Researcher: How does one binder cover a site that sets greasy helical side chains beside a cluster of acidic and basic residues? The target is a putative PIN-family toxin from a Curtissbacteria toxin-antitoxin system.

Target sequence: MRVILDANIIIGFLLTKGYIISSIFDYWENNRFTLLISNDILDEYRFILDRLIELKMIDKYKANTLLRIINKKAVKINVASKFNASPDRKDNRYLECGKDGKANYLVTRDKGDLLFMKNFKYTKIISASELLEILKGLDYTG

Starting nanobody: QVQLVETGGGLVQPGGSLRLSCTASGFTINGKMVTWYRQAPGKQRELVAVIIVSIGKTNYTDSVRGRFTISRDNTKNMVYLQMNSLKPEDTAVYYCNVDSRRSWGQGTQVTVSS

The two are predicted to dock like this:
């Protein structure tokens, strides 16, 4: 199962440690899905986290450790596609990675733009709670 | 088509208050991180305040903590910066930015002077 995470999921993991997002990262750590990234997505993660570190909202060591783990473990996609499907240019970087990386899911908290799309090409756009339900469902089909 | 417009600046006496507005059009701010910056003449642009709209977390730079309040209205697709107890050193052009965007708008001028 190939998954792309919007930066707002990464932020949620570092700032809130809520049950849903923490469980998703536990599944990822246990290799229950493949995280996809691109250069543009990794740059977006780094940019947002640097701002939060500067504002002293997150611990620099924890943020840099997470980015190092993502850069080492995630599958990097060489993105060639260009889209203007979302009015937010940043969202299009995720959609491009989804198409070129053959992502099953793009996971986001963006209730306004991305979640209303529901699908883009072969990629389903879902919430964190929806991904967790899918992952739990796979555990039951043993 | 995607725009952020800052409004609400003006001339105010020391100790006064202003409320700045950041209006987003062409996209929704829900799920975004919105940051206020300011730039005084001859100085570098500096961070002022941030709101992570999806989780409601805020923070402030030390020079404005306790005086400024960042907030949101998702129904109007707006973020606000309430500035109280204004000082002459708060004089600057104020910009809002969504961290997925790296271009700057025109900003709104705040001048604190008697």
């Amino acid at each position: 199962m190939r998954v792309i995470l919007d930066a707002n999921i990464i932020i949620g993991f570092l700032l809130t440690k809520g049950y849903i997002i923490s469980s998703i990262f536990d599944y990822w750590e246990n290799n229950r899905f493949t995280l996809l990234i691109s250069n543009d997505i990794l740059d977006e993660y780094r940019f947002i986290l640097d701002r939060l570190i500067e504002l002293k909202m997150i611990d620099k060591y924890k943020a840099n450790t997470l980015l190092r783990i993502i850069n080492k473990k995630a599958v990097k996609i060489n993105v060639a596609s260009k889209f203007n499907a979302s009015p937010d240019r940043k969202d299009n970087r995720y959609l491009e990675c989804g198409k070129d990386g053959k992502a099953n899911y793009l996971v986001t908290r963006d209730k306004g733009d991305l979640l209303f799309m529901k699908n883009f090409k072969y990629t389903k756009i879902i919430s964190a709670s929806e991904l967790l339900e899918i992952l739990k469902g796979l555990d039951y089909t043993g | 088509q995607v725009q952020l417009v800052e409004t609400g600046g003006g001339l105010v006496q020391p100790g006064g208050s202003l409320r700045l507005s950041c209006t987003a059009s062409g996209f929704t701010i829900n799920g975004k991180m919105v940051t206020w910056y300011r730039q005084a003449p001859g100085k570098q642009r500096e961070l002022v305040a941030v709101i992570i709209v999806s989780i409601g977390k805020t923070n402030y730079t030390d020079s404005v903590r306790g005086r400024f309040t960042i907030s949101r209205d998702n129904t109007k697709n707006m973020v606000y910066l309430q500035m109280n107890s204004l000082k002459p050193e708060d004089t600057a052009v104020y910009y809002c930015n969504v961290d997925s965007r790296r271009s700057w708008g025109q900003g709104t001028q705040v001048t604190v002077s008697s």

Both chains are numbered sequentially, with no antibody scheme. What does binder Ile55→Tyr do to binding?

Modeller: All structures and outcomes here are computed, and none has been measured. Predicted binding improves, so this variant becomes the running best. In CDR2, isoleucine touches target Leu15 and Thr16. Tyrosine reaches target Ile11, Gly12, Thr16 and Arg109 and hydrogen-bonds to the backbone of Asn8. A ring with a polar tip seems to suit this mixed surface.

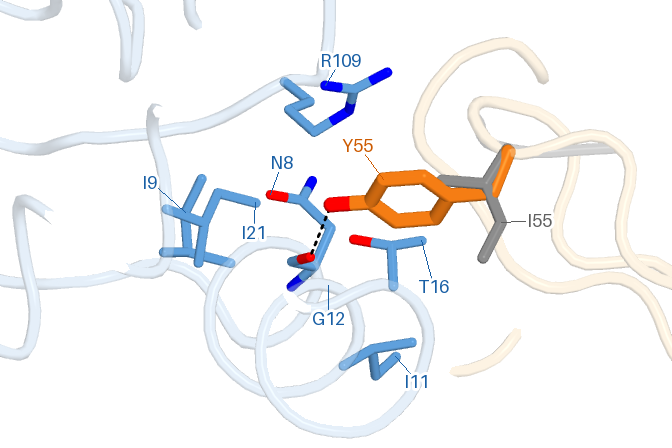
Ile55→Tyr near target Asn8, Ile11 and Arg109, with the old side chain gray, the new one orange and target residues blue. The close-ups each come from a single predicted structure, whose polar contacts are dashed; the text follows the consensus of the predictions, so the two can differ.

Researcher: How do you rate Ser54→Pro with Tyr55→Met?

Modeller: The pair is predicted to hurt. Proline, which has no backbone NH, loses serine's backbone hydrogen bond to target Arg109. Methionine keeps only target Ile11 and Gly12 and gives up the bond to Asn8. Either loss could be responsible.

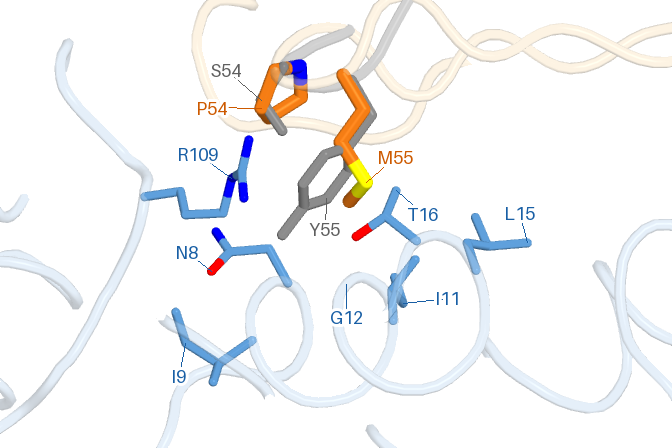
Ser54→Pro and Tyr55→Met near target Asn8, Ile11, Gly12 and Arg109.

Researcher: Is the binder weaker or stronger with Ile52→Val and Lys57→Leu?

Modeller: Weaker, in the prediction. Ile52 in CDR2 rests against target Ile11, Leu52 and Met57, which the shorter valine only grazes. Leucine touches target Leu15 just as lysine does, and binder Tyr37 loses its hydrogen bond to target Arg51. The two mutations' effects can't be separated here.

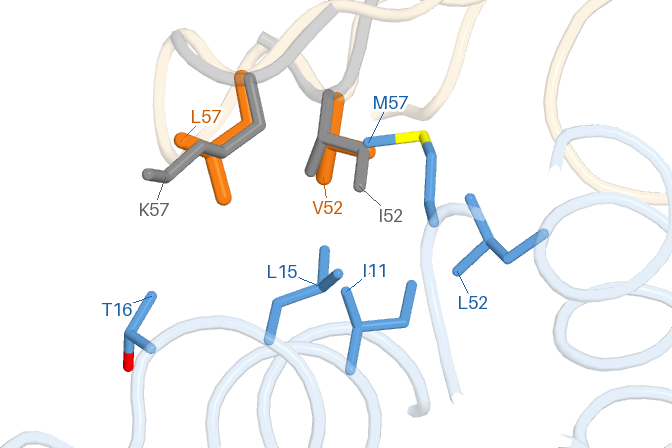
Ile52→Val and Lys57→Leu near target Ile11, Leu15, Leu52 and Met57.

Researcher: Would you expect Ile52→Thr to help engagement?

Modeller: No, it should hinder it severely. No reliable bound arrangement emerges, so there are no new contacts to read. Threonine would bring a hydroxyl to the greasy patch of target Ile11, Leu52 and Met57, plausibly shedding water without gaining a partner.

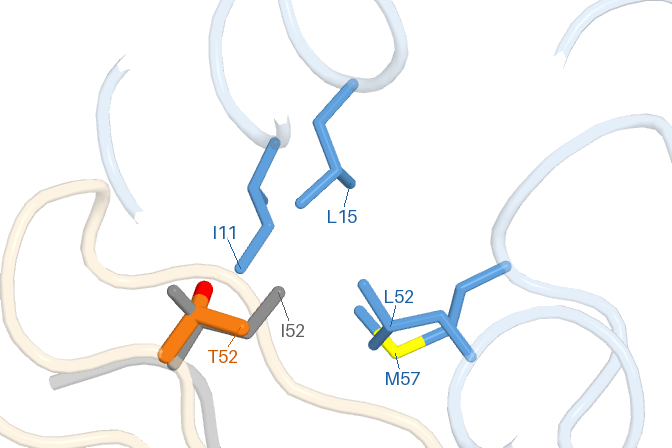
Ile52→Thr near target Ile11, Leu15, Leu52 and Met57.

Researcher: Against the running best, does Gly26→Lys with Ile52→Val improve binding?

Modeller: Yes, predicted binding improves, and both are carried forward. Lys26 in CDR1 only brushes target Pro87 and Asp113, where glycine brushes Pro87. Valine trades target Ile11 and Leu52 for Leu15 and keeps Met57. These contacts don't explain the gain, and neither mutation can claim it alone. Still, valine is evidently tolerated where the similarly sized threonine is not.

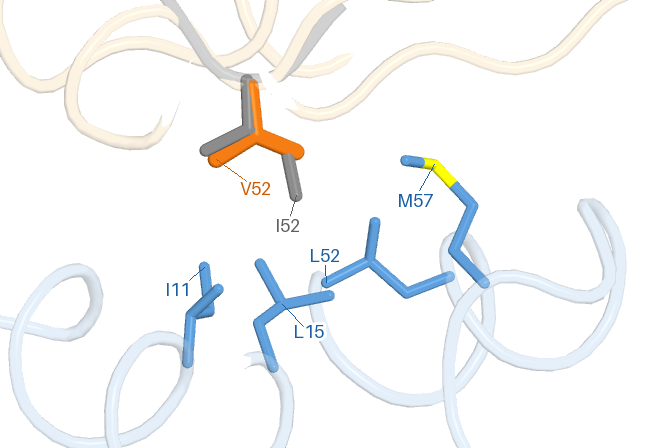
Ile52→Val beside target Ile11, Leu15, Leu52 and Met57.

Researcher: Does Lys57→Tyr help, hurt or make no difference?

Modeller: It hurts, as modelled. This CDR2 lysine lies against target Leu15. Tyrosine keeps that contact and adds Thr16, while binder Val52 loses target Met57. The cause is unclear, though both variants that replace Lys57 fare worse, so its charge or flexibility may matter.

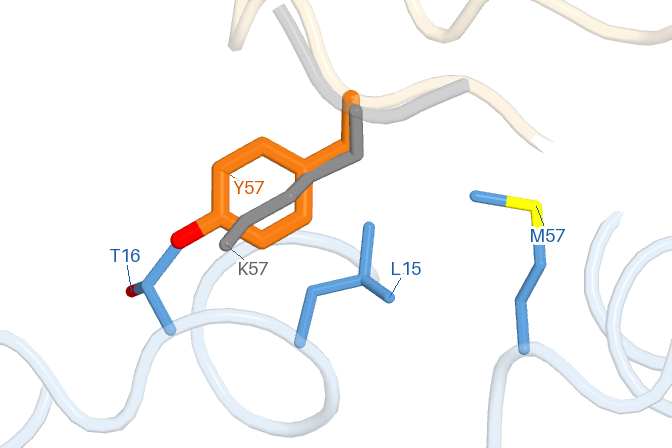
Lys57→Tyr near target Leu15, Thr16 and Met57.

Researcher: Weaker or stronger with Thr58→Tyr?

Modeller: Much stronger by prediction, making this the running best. Yet either side chain at this CDR2 position hardly meets target Met57. Elsewhere, binder Gln3 gains a hydrogen bond to the backbone of target Pro87, binder Gly31 a backbone bond to target Asn8, and binder Met33 contact with target Ile48, while other packing is lost. The benefit may be indirect, through how the nanobody sits.

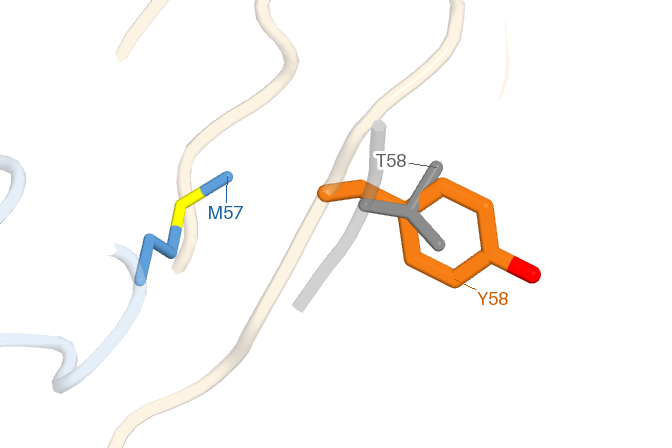
Thr58→Tyr near target Met57.

Researcher: Should Phe27→Tyr with Ser54→Lys help the binder engage?

Modeller: No, engagement is expected to suffer badly. In CDR1, tyrosine keeps phenylalanine's contact with target Asp88 and adds a hydrogen bond to it. Lys54 bonds to the backbone of target Arg109 but puts a positive charge beside that arginine. Repulsion is plausible, although neither mutation is isolated.

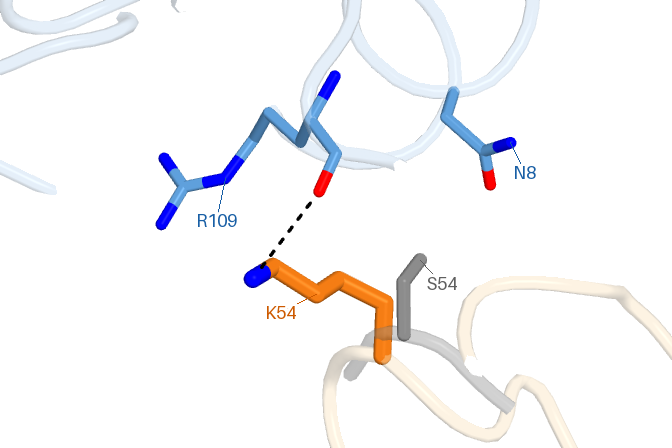
Ser54→Lys near target Asn8 and Arg109.

Researcher: Does binding improve on the running best with Ser54→Leu and Tyr55→His?

Modeller: No, computed binding declines. Leucine still touches target Arg109 but lacks serine's backbone hydrogen bond. Histidine keeps only target Thr16, giving up tyrosine's bond to Asn8 and its packing against Ile11, Gly12, Ile21 and Arg109. The smaller ring seems to lack the reach, though leucine may share the blame.

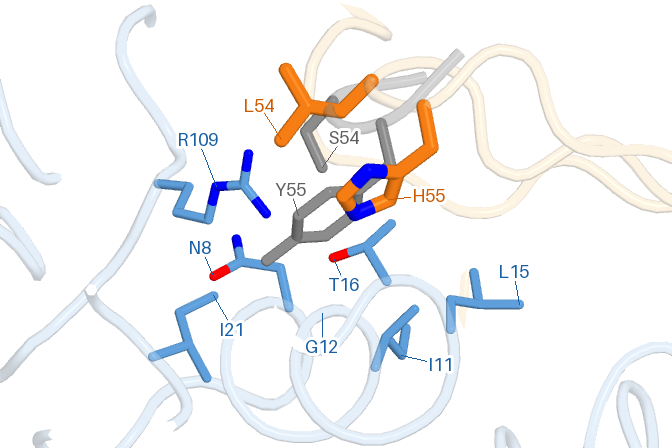
Ser54→Leu and Tyr55→His near target Asn8, Ile11, Thr16 and Arg109.

Researcher: What is your rating of Ser54→Glu?

Modeller: It is predicted to hurt. Glutamate forms a salt bridge with target Arg109, but the backbone hydrogen bond to that residue goes, as does the salt bridge from binder Asp62 to target Lys56. Complementary charge apparently can't make up for a larger side chain here.

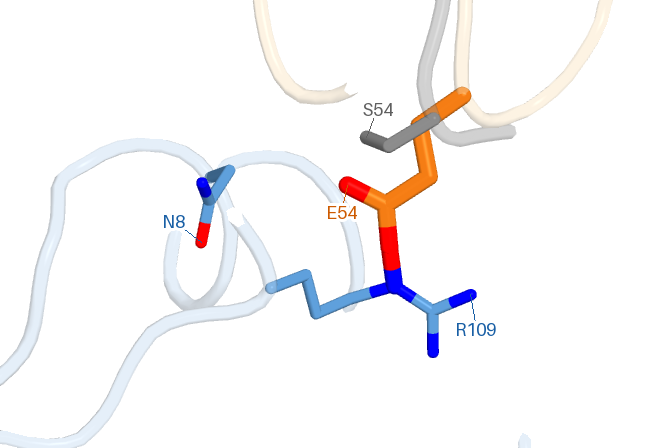
Ser54→Glu beside target Asn8 and Arg109.

Researcher: Is it weaker or stronger with Asn30→Ser and Ser54→Ala?

Modeller: Neither. Predicted binding is about level, so the running best stands. Position 30 in CDR1 merely skims the target loop around Lys111 with either residue. Alanine preserves both the packing and the backbone bond to target Arg109, suggesting that small size matters more at position 54 than the hydroxyl.

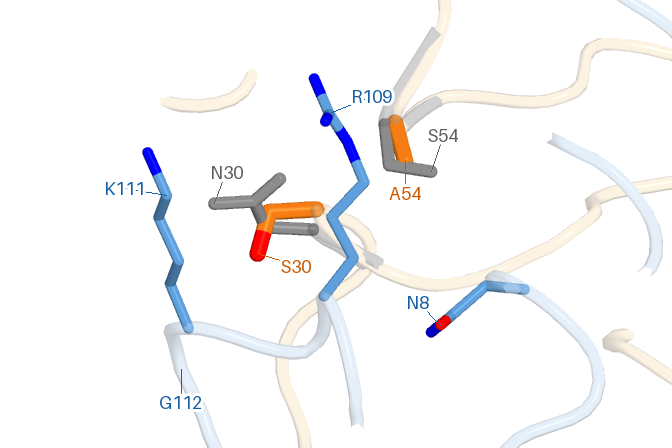
Asn30→Ser and Ser54→Ala near target Arg109, Lys111 and Gly112.

Researcher: Would you expect Lys26→Phe with Lys32→Arg to help?

Modeller: Yes, they should, and both join the running best. Position 26 only grazes target Pro87 before and after. In CDR1, Lys32 forms salt bridges with target Asp88, Asp91, Asp110 and Asp113. Arginine keeps all but Asp110, and lies against target Lys111 instead of near Lys90. Its broad guanidinium group may suit the acidic cluster, but the credit belongs to the pair.

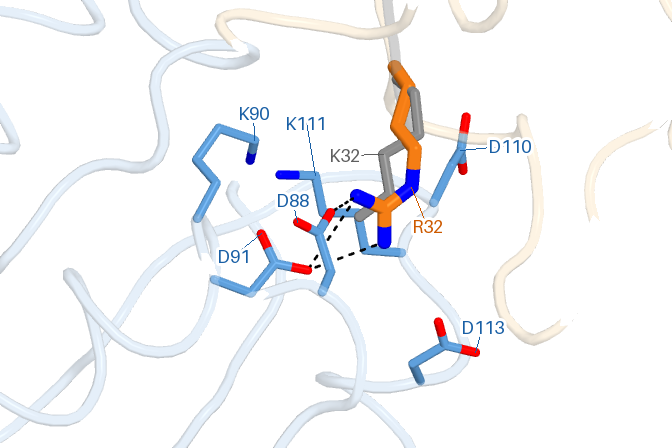
Lys32→Arg among target Asp88, Asp91, Asp110, Lys111 and Asp113.

Researcher: Is binding better than the running best with Asn59→Trp?

Modeller: No, predicted binding falls sharply. Asn59 in CDR2 hydrogen-bonds to the backbone of target Leu55 and touches Met57. Tryptophan contacts both but loses the bond, while binder Met33, Leu47 and Val50 lose target Ile48, Glu54 and Met57, respectively. Its bulk probably disturbs the neighbouring packing.

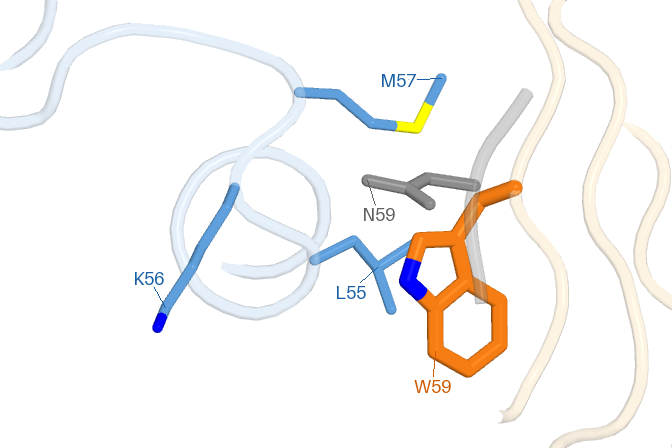
Asn59→Trp near target Leu55, Lys56 and Met57.

Researcher: Where do you place Gly31→Glu with Val52→Tyr: helpful, harmful or neutral?

Modeller: Very harmful, according to the prediction. Glutamate in CDR1 gains a salt bridge to target Arg109 but loses glycine's backbone bond to Asn8. Tyrosine leaves valine's partner, target Leu15, for Asn8 and Ile11. Both add bulk, and either could crowd the fit.

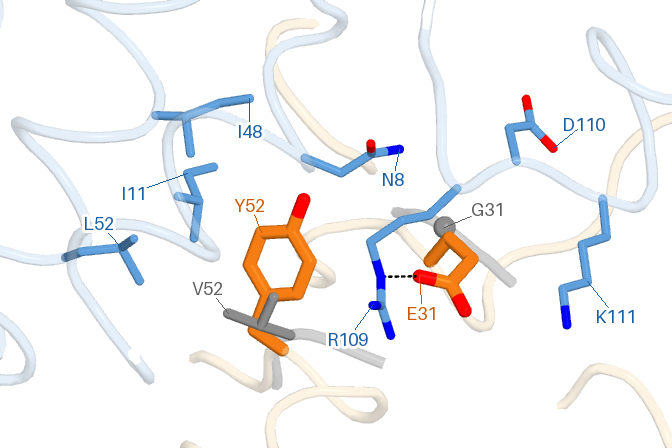
Gly31→Glu and Val52→Tyr near target Asn8, Ile11 and Arg109.

Researcher: Weaker or stronger with Arg32→Ala and Ser54→Lys?

Modeller: Far weaker, as computed. Alanine forfeits arginine's salt bridges to target Asp88, Asp91 and Asp113 and scarcely reaches Arg109. Lys54 swaps serine's hydrogen bonds to target Arg109 and Asp110 for a salt bridge with Asp110. Leaving the acidic cluster unpaired is likely costly, but the other Lys54 variant also fares badly, so both may contribute.

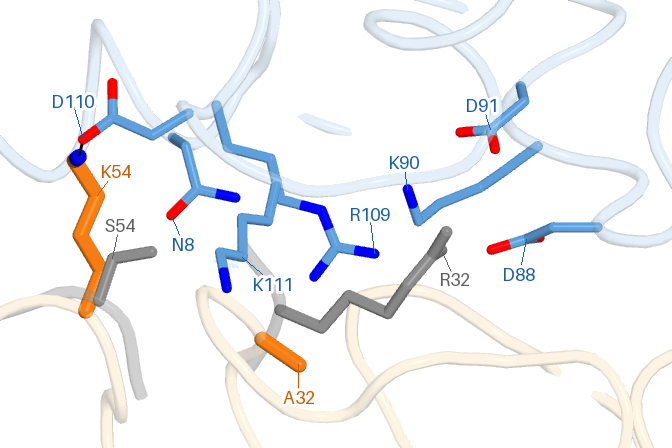
Arg32→Ala and Ser54→Lys near target Asp88, Asp91, Arg109 and Asp110.

Researcher: Which design is best overall?

Modeller: The one carrying Gly26→Phe, Lys32→Arg, Ile52→Val, Ile55→Tyr and Thr58→Tyr. It is predicted to bind far better than the start, with a confidently modelled interface.

Final sequence: QVQLVETGGGLVQPGGSLRLSCTASFFTINGRMVTWYRQAPGKQRELVAVIVVSYGKYNYTDSVRGRFTISRDNTKNMVYLQMNSLKPEDTAVYYCNVDSRRSWGQGTQVTVSS

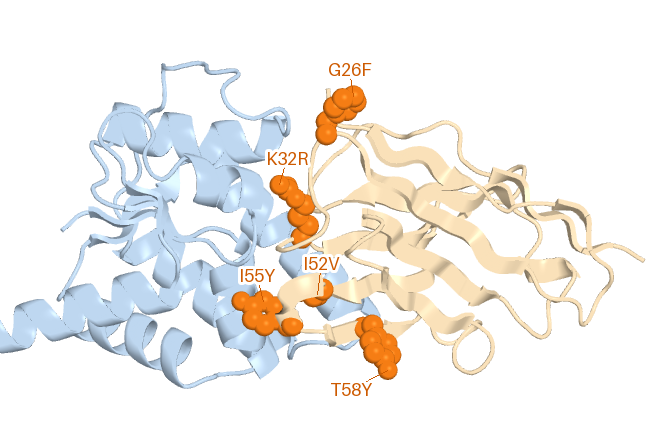
The whole final complex, with the target pale blue, the binder pale orange and side chains that differ from the start as orange spheres.

Researcher: What does this target want from a binder?

Modeller: The predictions favor a positive side chain at binder position 32, arginine in the best design, facing target Asp88, Asp91 and Asp113. They favor Tyr55, which combines broad packing with a bond to the backbone of target Asn8, and Asn59, which bonds to the backbone of target Leu55. Position 52 suits a compact hydrophobic residue, valine or isoleucine, and position 54 a small one, serine or alanine. Tyr58 is strongly favored and Lys57 worth keeping, though their contacts don't show why.

Binder Met33, Leu47 and Val50, never varied, cover the target surface around Ile48, Leu52, Leu55 and Met57, and Gly31 supplies a backbone bond to target Asn8.

The predictions discourage threonine at 52, large or charged residues at 54, tryptophan at 59 and, less certainly, added bulk at 31 and 52. Here a new salt bridge or extra packing is a poor trade when it costs an existing backbone hydrogen bond.